# A nanobody against ZapA

The target is the cell division protein ZapA from Eikenella.

Target sequence: MDSIDIFIDSYLDISFRAMTREGITDDDCDNLINSLSVVKGEYQDKDCIPKKLVNVFIDMLLYLWHCLEQQENIYNNIEQANKLKYLVNQLQYIASSMTAS

Starting nanobody, numbered sequentially along its chain: EVQLVESGGGLVQPGGSLRLSCTASGMSSDFQLMGWYRQAPGNQRELAATIFSGGYTKYADSVKGRFTISRDKNTVYLQMNSLKPEDTAVYYCHLLPLISSGRLKDYWGQGTQVTVSS

All structures and binding effects here are computed predictions, with no experimental measurements behind them.

## CDR2 and the target's Leu12 region

The first mutant, K58N in the nanobody's CDR2, is predicted to impair binding. Lys58 forms salt bridges with the target's Asp9 and Asp13 and lies against Leu12, Asp13 and Phe16. With asparagine, the model finds no reliable binding position. Lysine offers a positive tip on a long hydrocarbon stem, and a short, neutral amide probably replaces neither. The starting design remains the template, the best design so far and the one on which the next mutation is made.

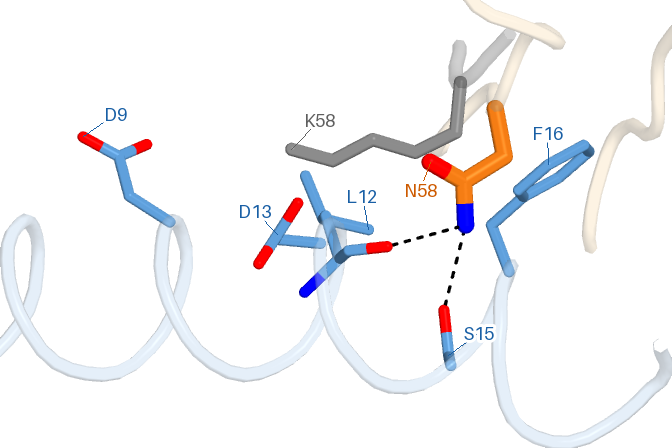
K58N beside the target's Asp9, Leu12, Asp13 and Phe16, with the old side chain gray, the new one orange and target residues blue. The close-ups each come from a single predicted structure, whose polar contacts are dashed; a bond that most other predictions lack is treated as absent in the text.

Y56H, also in CDR2, ranks about level with the template. Tyr56 rests against the target's Ile8 and Leu12, whereas the smaller histidine reaches only Leu12. The binder's Lys58 also loses its salt bridge to Asp9. These contacts seem to matter little here, and the mutation is not kept.

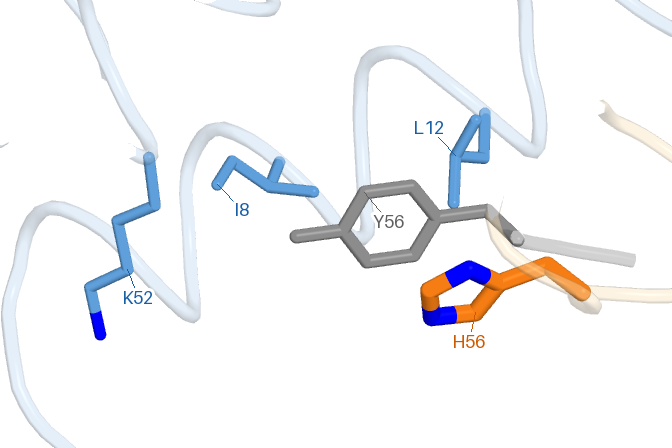
Y56H with the target's Ile8, Leu12 and Lys52.

## CDR1 and the target's Asp59

Q32Y in CDR1 is predicted to strengthen binding greatly. Gln32 lies against the target's Asp59, yet the tyrosine that replaces it makes no lasting contact with ZapA. Meanwhile, in CDR3, Arg103 gains a salt bridge to the target's Glu69, and Ile99 loses contact with the target's Leu62. The benefit may therefore be indirect, perhaps from the aromatic ring favoring a different arrangement of the loops. This mutant becomes the template.

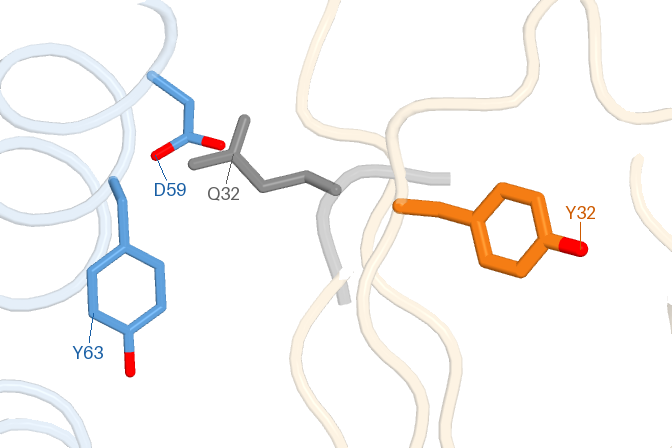
Q32Y with the target's Asp59 and Tyr63.

## CDR2 along the Leu12–Phe16 helix

On the Tyr32 template, K58N ranks far worse. Lys58 still pairs with the target's Asp9 and Asp13 and touches Leu12 and Phe16, and the asparagine mutant again has no dependable placement. The new CDR3 salt bridge apparently cannot make up for losing this lysine.

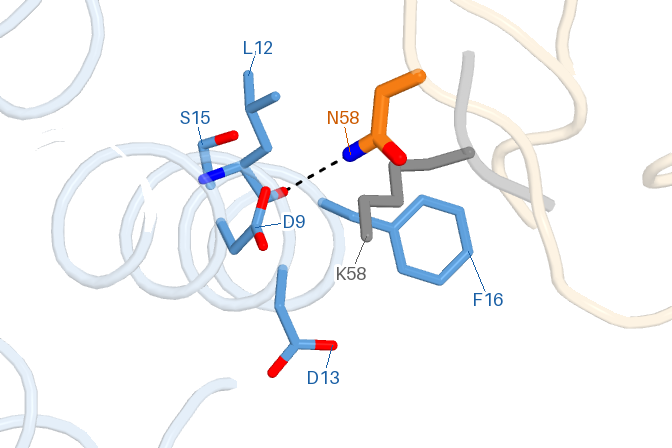
K58N with the target's Asp9, Leu12, Asp13 and Phe16.

With F52R in CDR2, the nanobody is much less likely to bind, by the model. Phe52 sits against the target's Leu12 and Ser15, while the arginine mutant cannot be placed with confidence. A flat, nonpolar ring suits a leucine neighbor, and arginine probably brings a charge that is costly to shield from water. Phe52 stays.

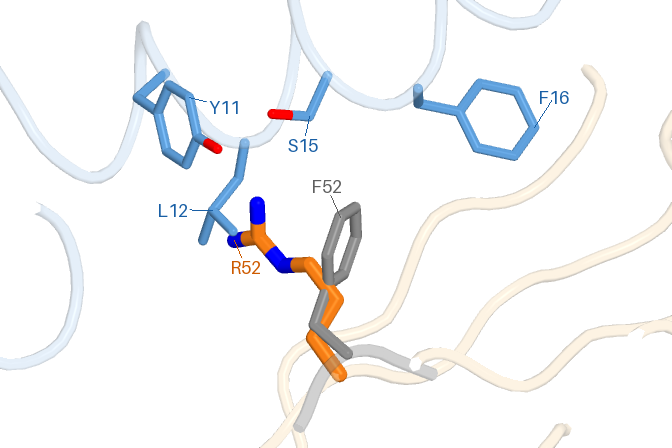
F52R laid onto the template's pose, with the target's Tyr11, Leu12, Ser15 and Phe16.

## CDR3, CDR2 and their neighboring residues

The CDR3 mutation I99T is predicted to weaken binding sharply. Neither Ile99 in this template nor the new threonine keeps a stable contact with the target. Even so, the nanobody shifts on ZapA, and its Arg103 loses the salt bridge to Glu69. Isoleucine may support the loop's shape in a way that the smaller, more polar threonine cannot, so it is retained.

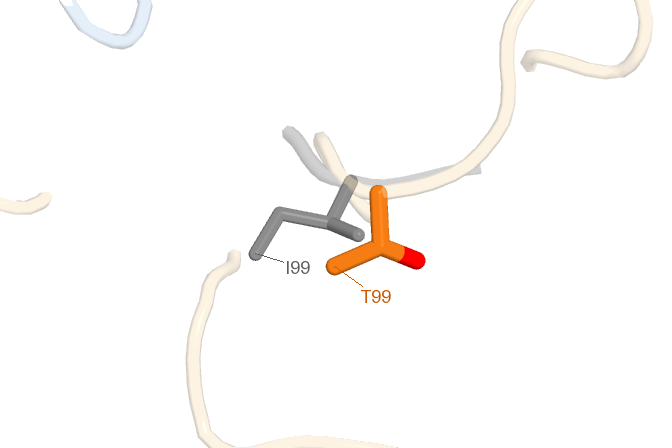
I99T, with no target residue near enough to be drawn.

K58H, back in CDR2, is far inferior by the score. Lysine's salt bridges to the target's Asp9 and Asp13 give way to a complex too uncertain to interpret. Histidine is shorter and mostly uncharged at neutral pH, so it likely serves these aspartates poorly. The template is unchanged.

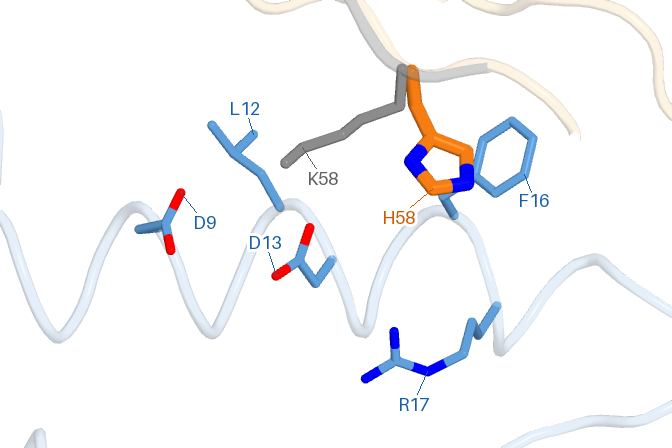
K58H overlaid on the template's pose, with the target's Asp9, Leu12, Asp13, Phe16 and Arg17.

R103K in CDR3 is predicted to impair binding severely. Arg103 forms a salt bridge with the target's Glu69, and the lysine mutant settles into no convincing position. Both residues are positive, so charge alone seems insufficient. Arginine reaches farther, and its flat guanidinium group can engage both oxygens of a carboxylate, which may be what Glu69 requires. Arg103 is kept.

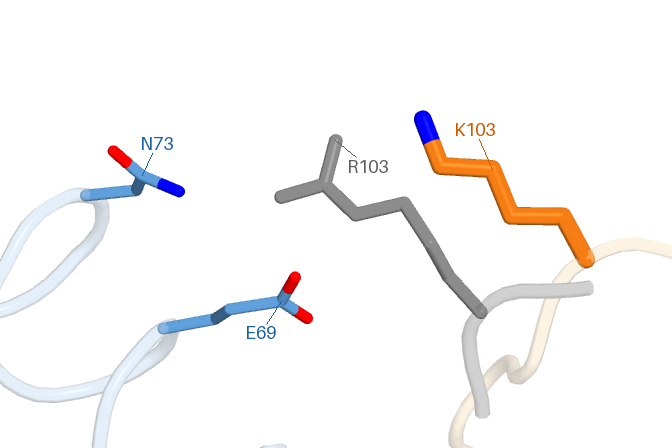
R103K laid onto the template's pose, with the target's Glu69 and Asn73.

The CDR2 mutant Y59W ranks far below the template. The binder's Tyr59 only grazes the target's Phe16, and tryptophan makes no consistent contact at all. So small a change in contacts does not explain the drop, though the bulkier ring might disturb the segment carrying Lys58. Tyrosine remains.

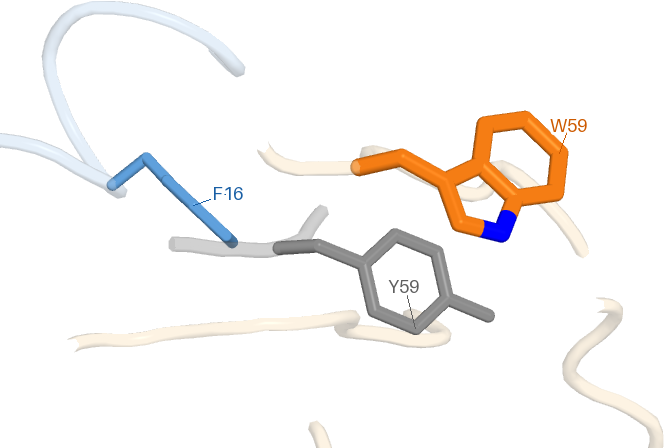
Y59W with the target's Phe16.

By the model, L104N in CDR3 makes binding much less likely. Leu104 nestles against the target's Leu62 and His66, but with asparagine the predicted complex is unreliable. The two side chains have similar shapes, which points to polarity as the problem: an amide needs hydrogen-bond partners that a leucine surface cannot supply. The mutation is dropped.

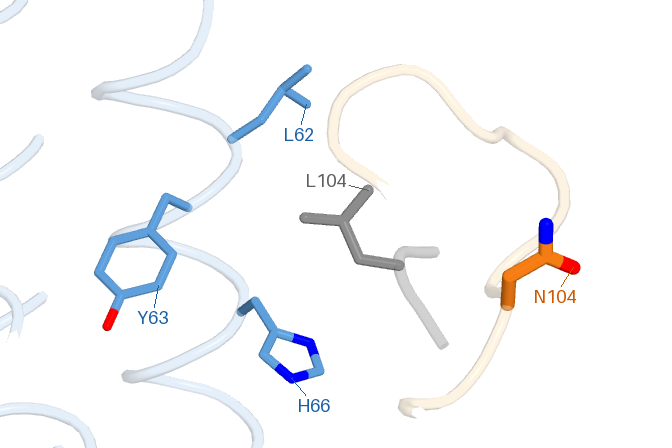
L104N overlaid on the template's pose, with the target's Leu62, Tyr63 and His66.

## CDR2 facing the target's Ile8 to Phe16

K58F is predicted to weaken binding greatly. In principle, phenylalanine could take over lysine's nonpolar contacts with the target's Leu12 and Phe16, but it offers nothing to Asp9 or Asp13, and no trustworthy binding position emerges. Together with asparagine and histidine, this suggests that position 58 needs a positive charge on a long, flexible chain. Lys58 stays.

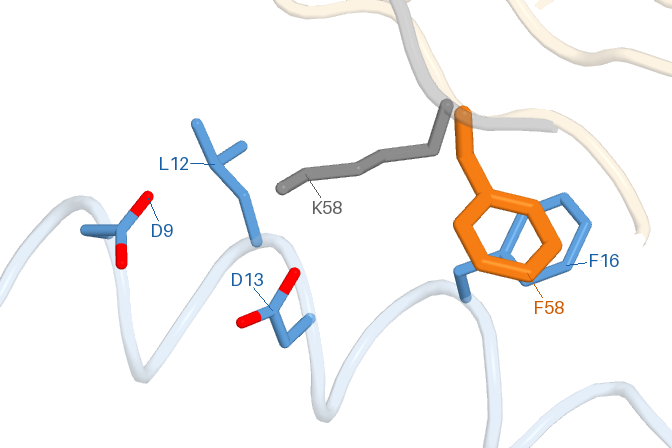
K58F laid onto the template's pose, with the target's Asp9, Leu12, Asp13 and Phe16.

Y56H, now made alongside Tyr32, is superior by the score. As before, tyrosine touches the target's Ile8 and Leu12, and histidine touches only Leu12. The contacts do not account for the gain. Since the same mutation makes no real difference in the starting design, its value appears to depend on the rest of the binder. The mutant carrying both Q32Y and Y56H becomes the template.

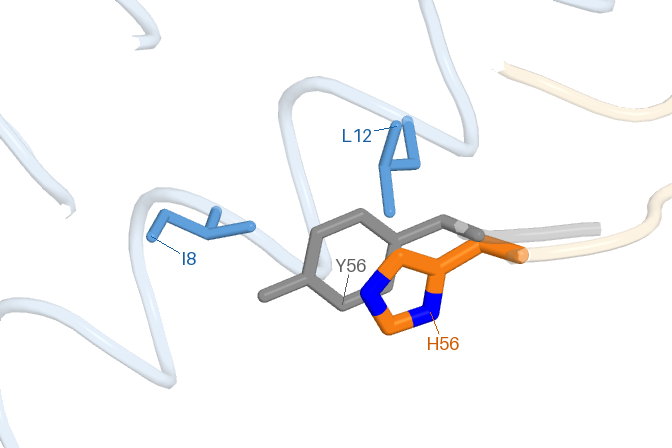
Y56H with the target's Ile8 and Leu12.

## CDR3 around the target's His66

L96N in CDR3 ranks far worse than this template. Leu96 presses against the rings of the target's Tyr63 and His66, whereas the asparagine mutant lacks a well-defined position on ZapA. As at position 104, a polar amide is probably a poor substitute for leucine on this surface. Leu96 is retained.

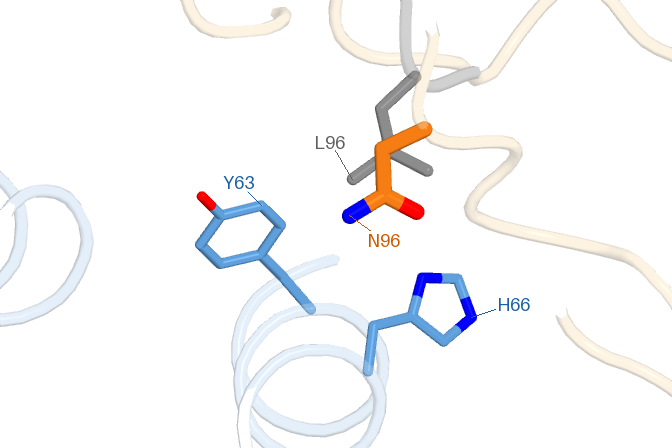
L96N with the target's Tyr63 and His66.

For D106H, also in CDR3, the model predicts greatly impaired binding. Asp106 forms a hydrogen bond with the target's His66, and the histidine mutant cannot be positioned reliably. A compact carboxylate is a good acceptor for a histidine's NH group, while a second ring is bulkier and lacks the negative charge. The template keeps aspartate.

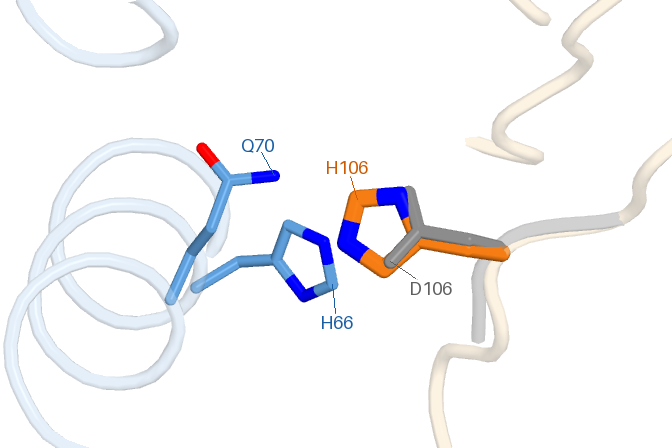
D106H overlaid on the template's pose, with the target's His66 and Gln70.

## CDR2 at the target's Asp13 and Ser15

With Tyr32 and His56 in place, K58N is again much less likely to bind, by the model. Here Lys58 touches the target's Leu12, Asp13 and Phe16, and its salt bridge is to Asp13 alone. Asparagine once more leaves the binding position unresolved. Lysine is thus favored even without Asp9, suggesting that Asp13 is the more important acidic partner, and it stays.

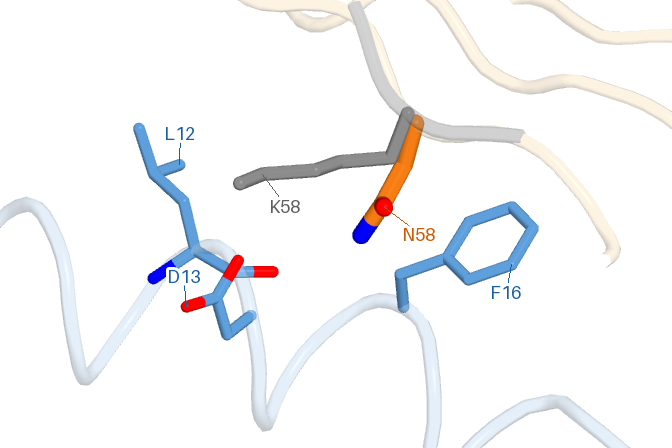
K58N laid onto the template's pose, with the target's Leu12, Asp13 and Phe16.

F52R on the same template is far inferior by the score. Phe52 still covers the target's Leu12 and Ser15, and arginine again yields no credible complex. The repeated result supports a preference for a nonpolar side chain here, and phenylalanine is kept.

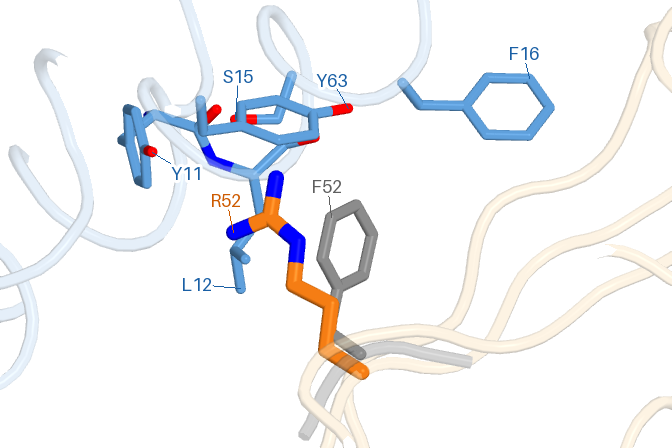
F52R overlaid on the template's pose, with the target's Tyr11, Leu12, Ser15, Phe16 and Tyr63.

## Hydrogen bonds to the target's His66

D106S in CDR3 is predicted to weaken binding considerably. Where Asp106 forms a hydrogen bond with the target's His66, serine only brushes it, and the backbone of the binder's Leu104 loses its own hydrogen bond to His66. Both a larger and a smaller replacement now rank far below aspartate, so its charge and length together may hold this part of the loop against the target. The mutation is not kept.

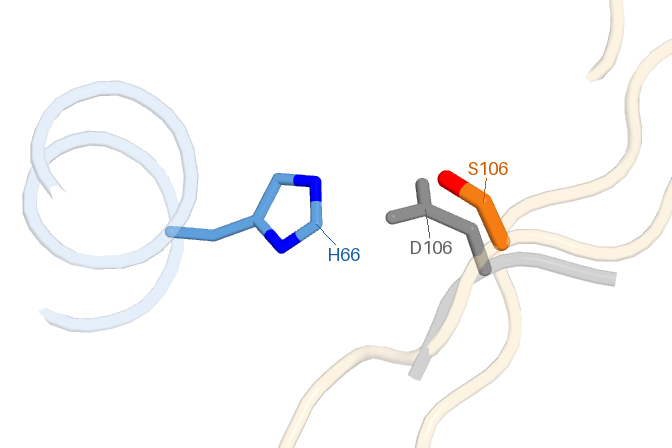
D106S with the target's His66.

## The whole interface

The best design carries Q32Y and Y56H. It ranks far better than the starting nanobody, and its interface is predicted with confidence.

Final sequence: EVQLVESGGGLVQPGGSLRLSCTASGMSSDFYLMGWYRQAPGNQRELAATIFSGGHTKYADSVKGRFTISRDKNTVYLQMNSLKPEDTAVYYCHLLPLISSGRLKDYWGQGTQVTVSS

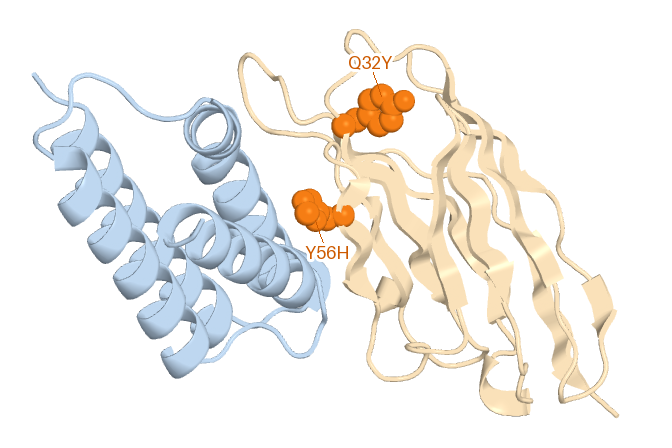
The whole final complex, with the target pale blue, the binder pale orange and the side chains that differ from the start as orange spheres.

The predictions favor a binder that covers two helical patches of ZapA with nonpolar side chains and meets the nearby polar residues precisely. On the Leu12–Phe16 patch, they favor the binder's Phe52 against Leu12 and Ser15, and Lys58 lying across Leu12 and Phe16 while pairing with Asp13. The binder's Leu47 and Thr50 also contact Phe16 and Met19, and its Gln44 forms a hydrogen bond with Arg21, though these positions are untested.

On the patch around the target's His66, the model prefers the binder's Leu96 against Tyr63 and His66, Leu104 against Leu62 and His66, Asp106 as a hydrogen-bond partner for His66, and Arg103 paired with Glu69. The binder's Leu33 and Leu98, also untested, add contacts with Tyr63 and Asp59, respectively.

Positions with little direct contact matter too: the predictions favor Tyr32, His56 when Tyr32 is present, isoleucine over threonine at 99, and tyrosine over tryptophan at 59. They argue against putting polar or charged groups in place of Phe52, Leu96 or Leu104, removing the charge from Lys58 or Asp106, and assuming that lysine can stand in for Arg103.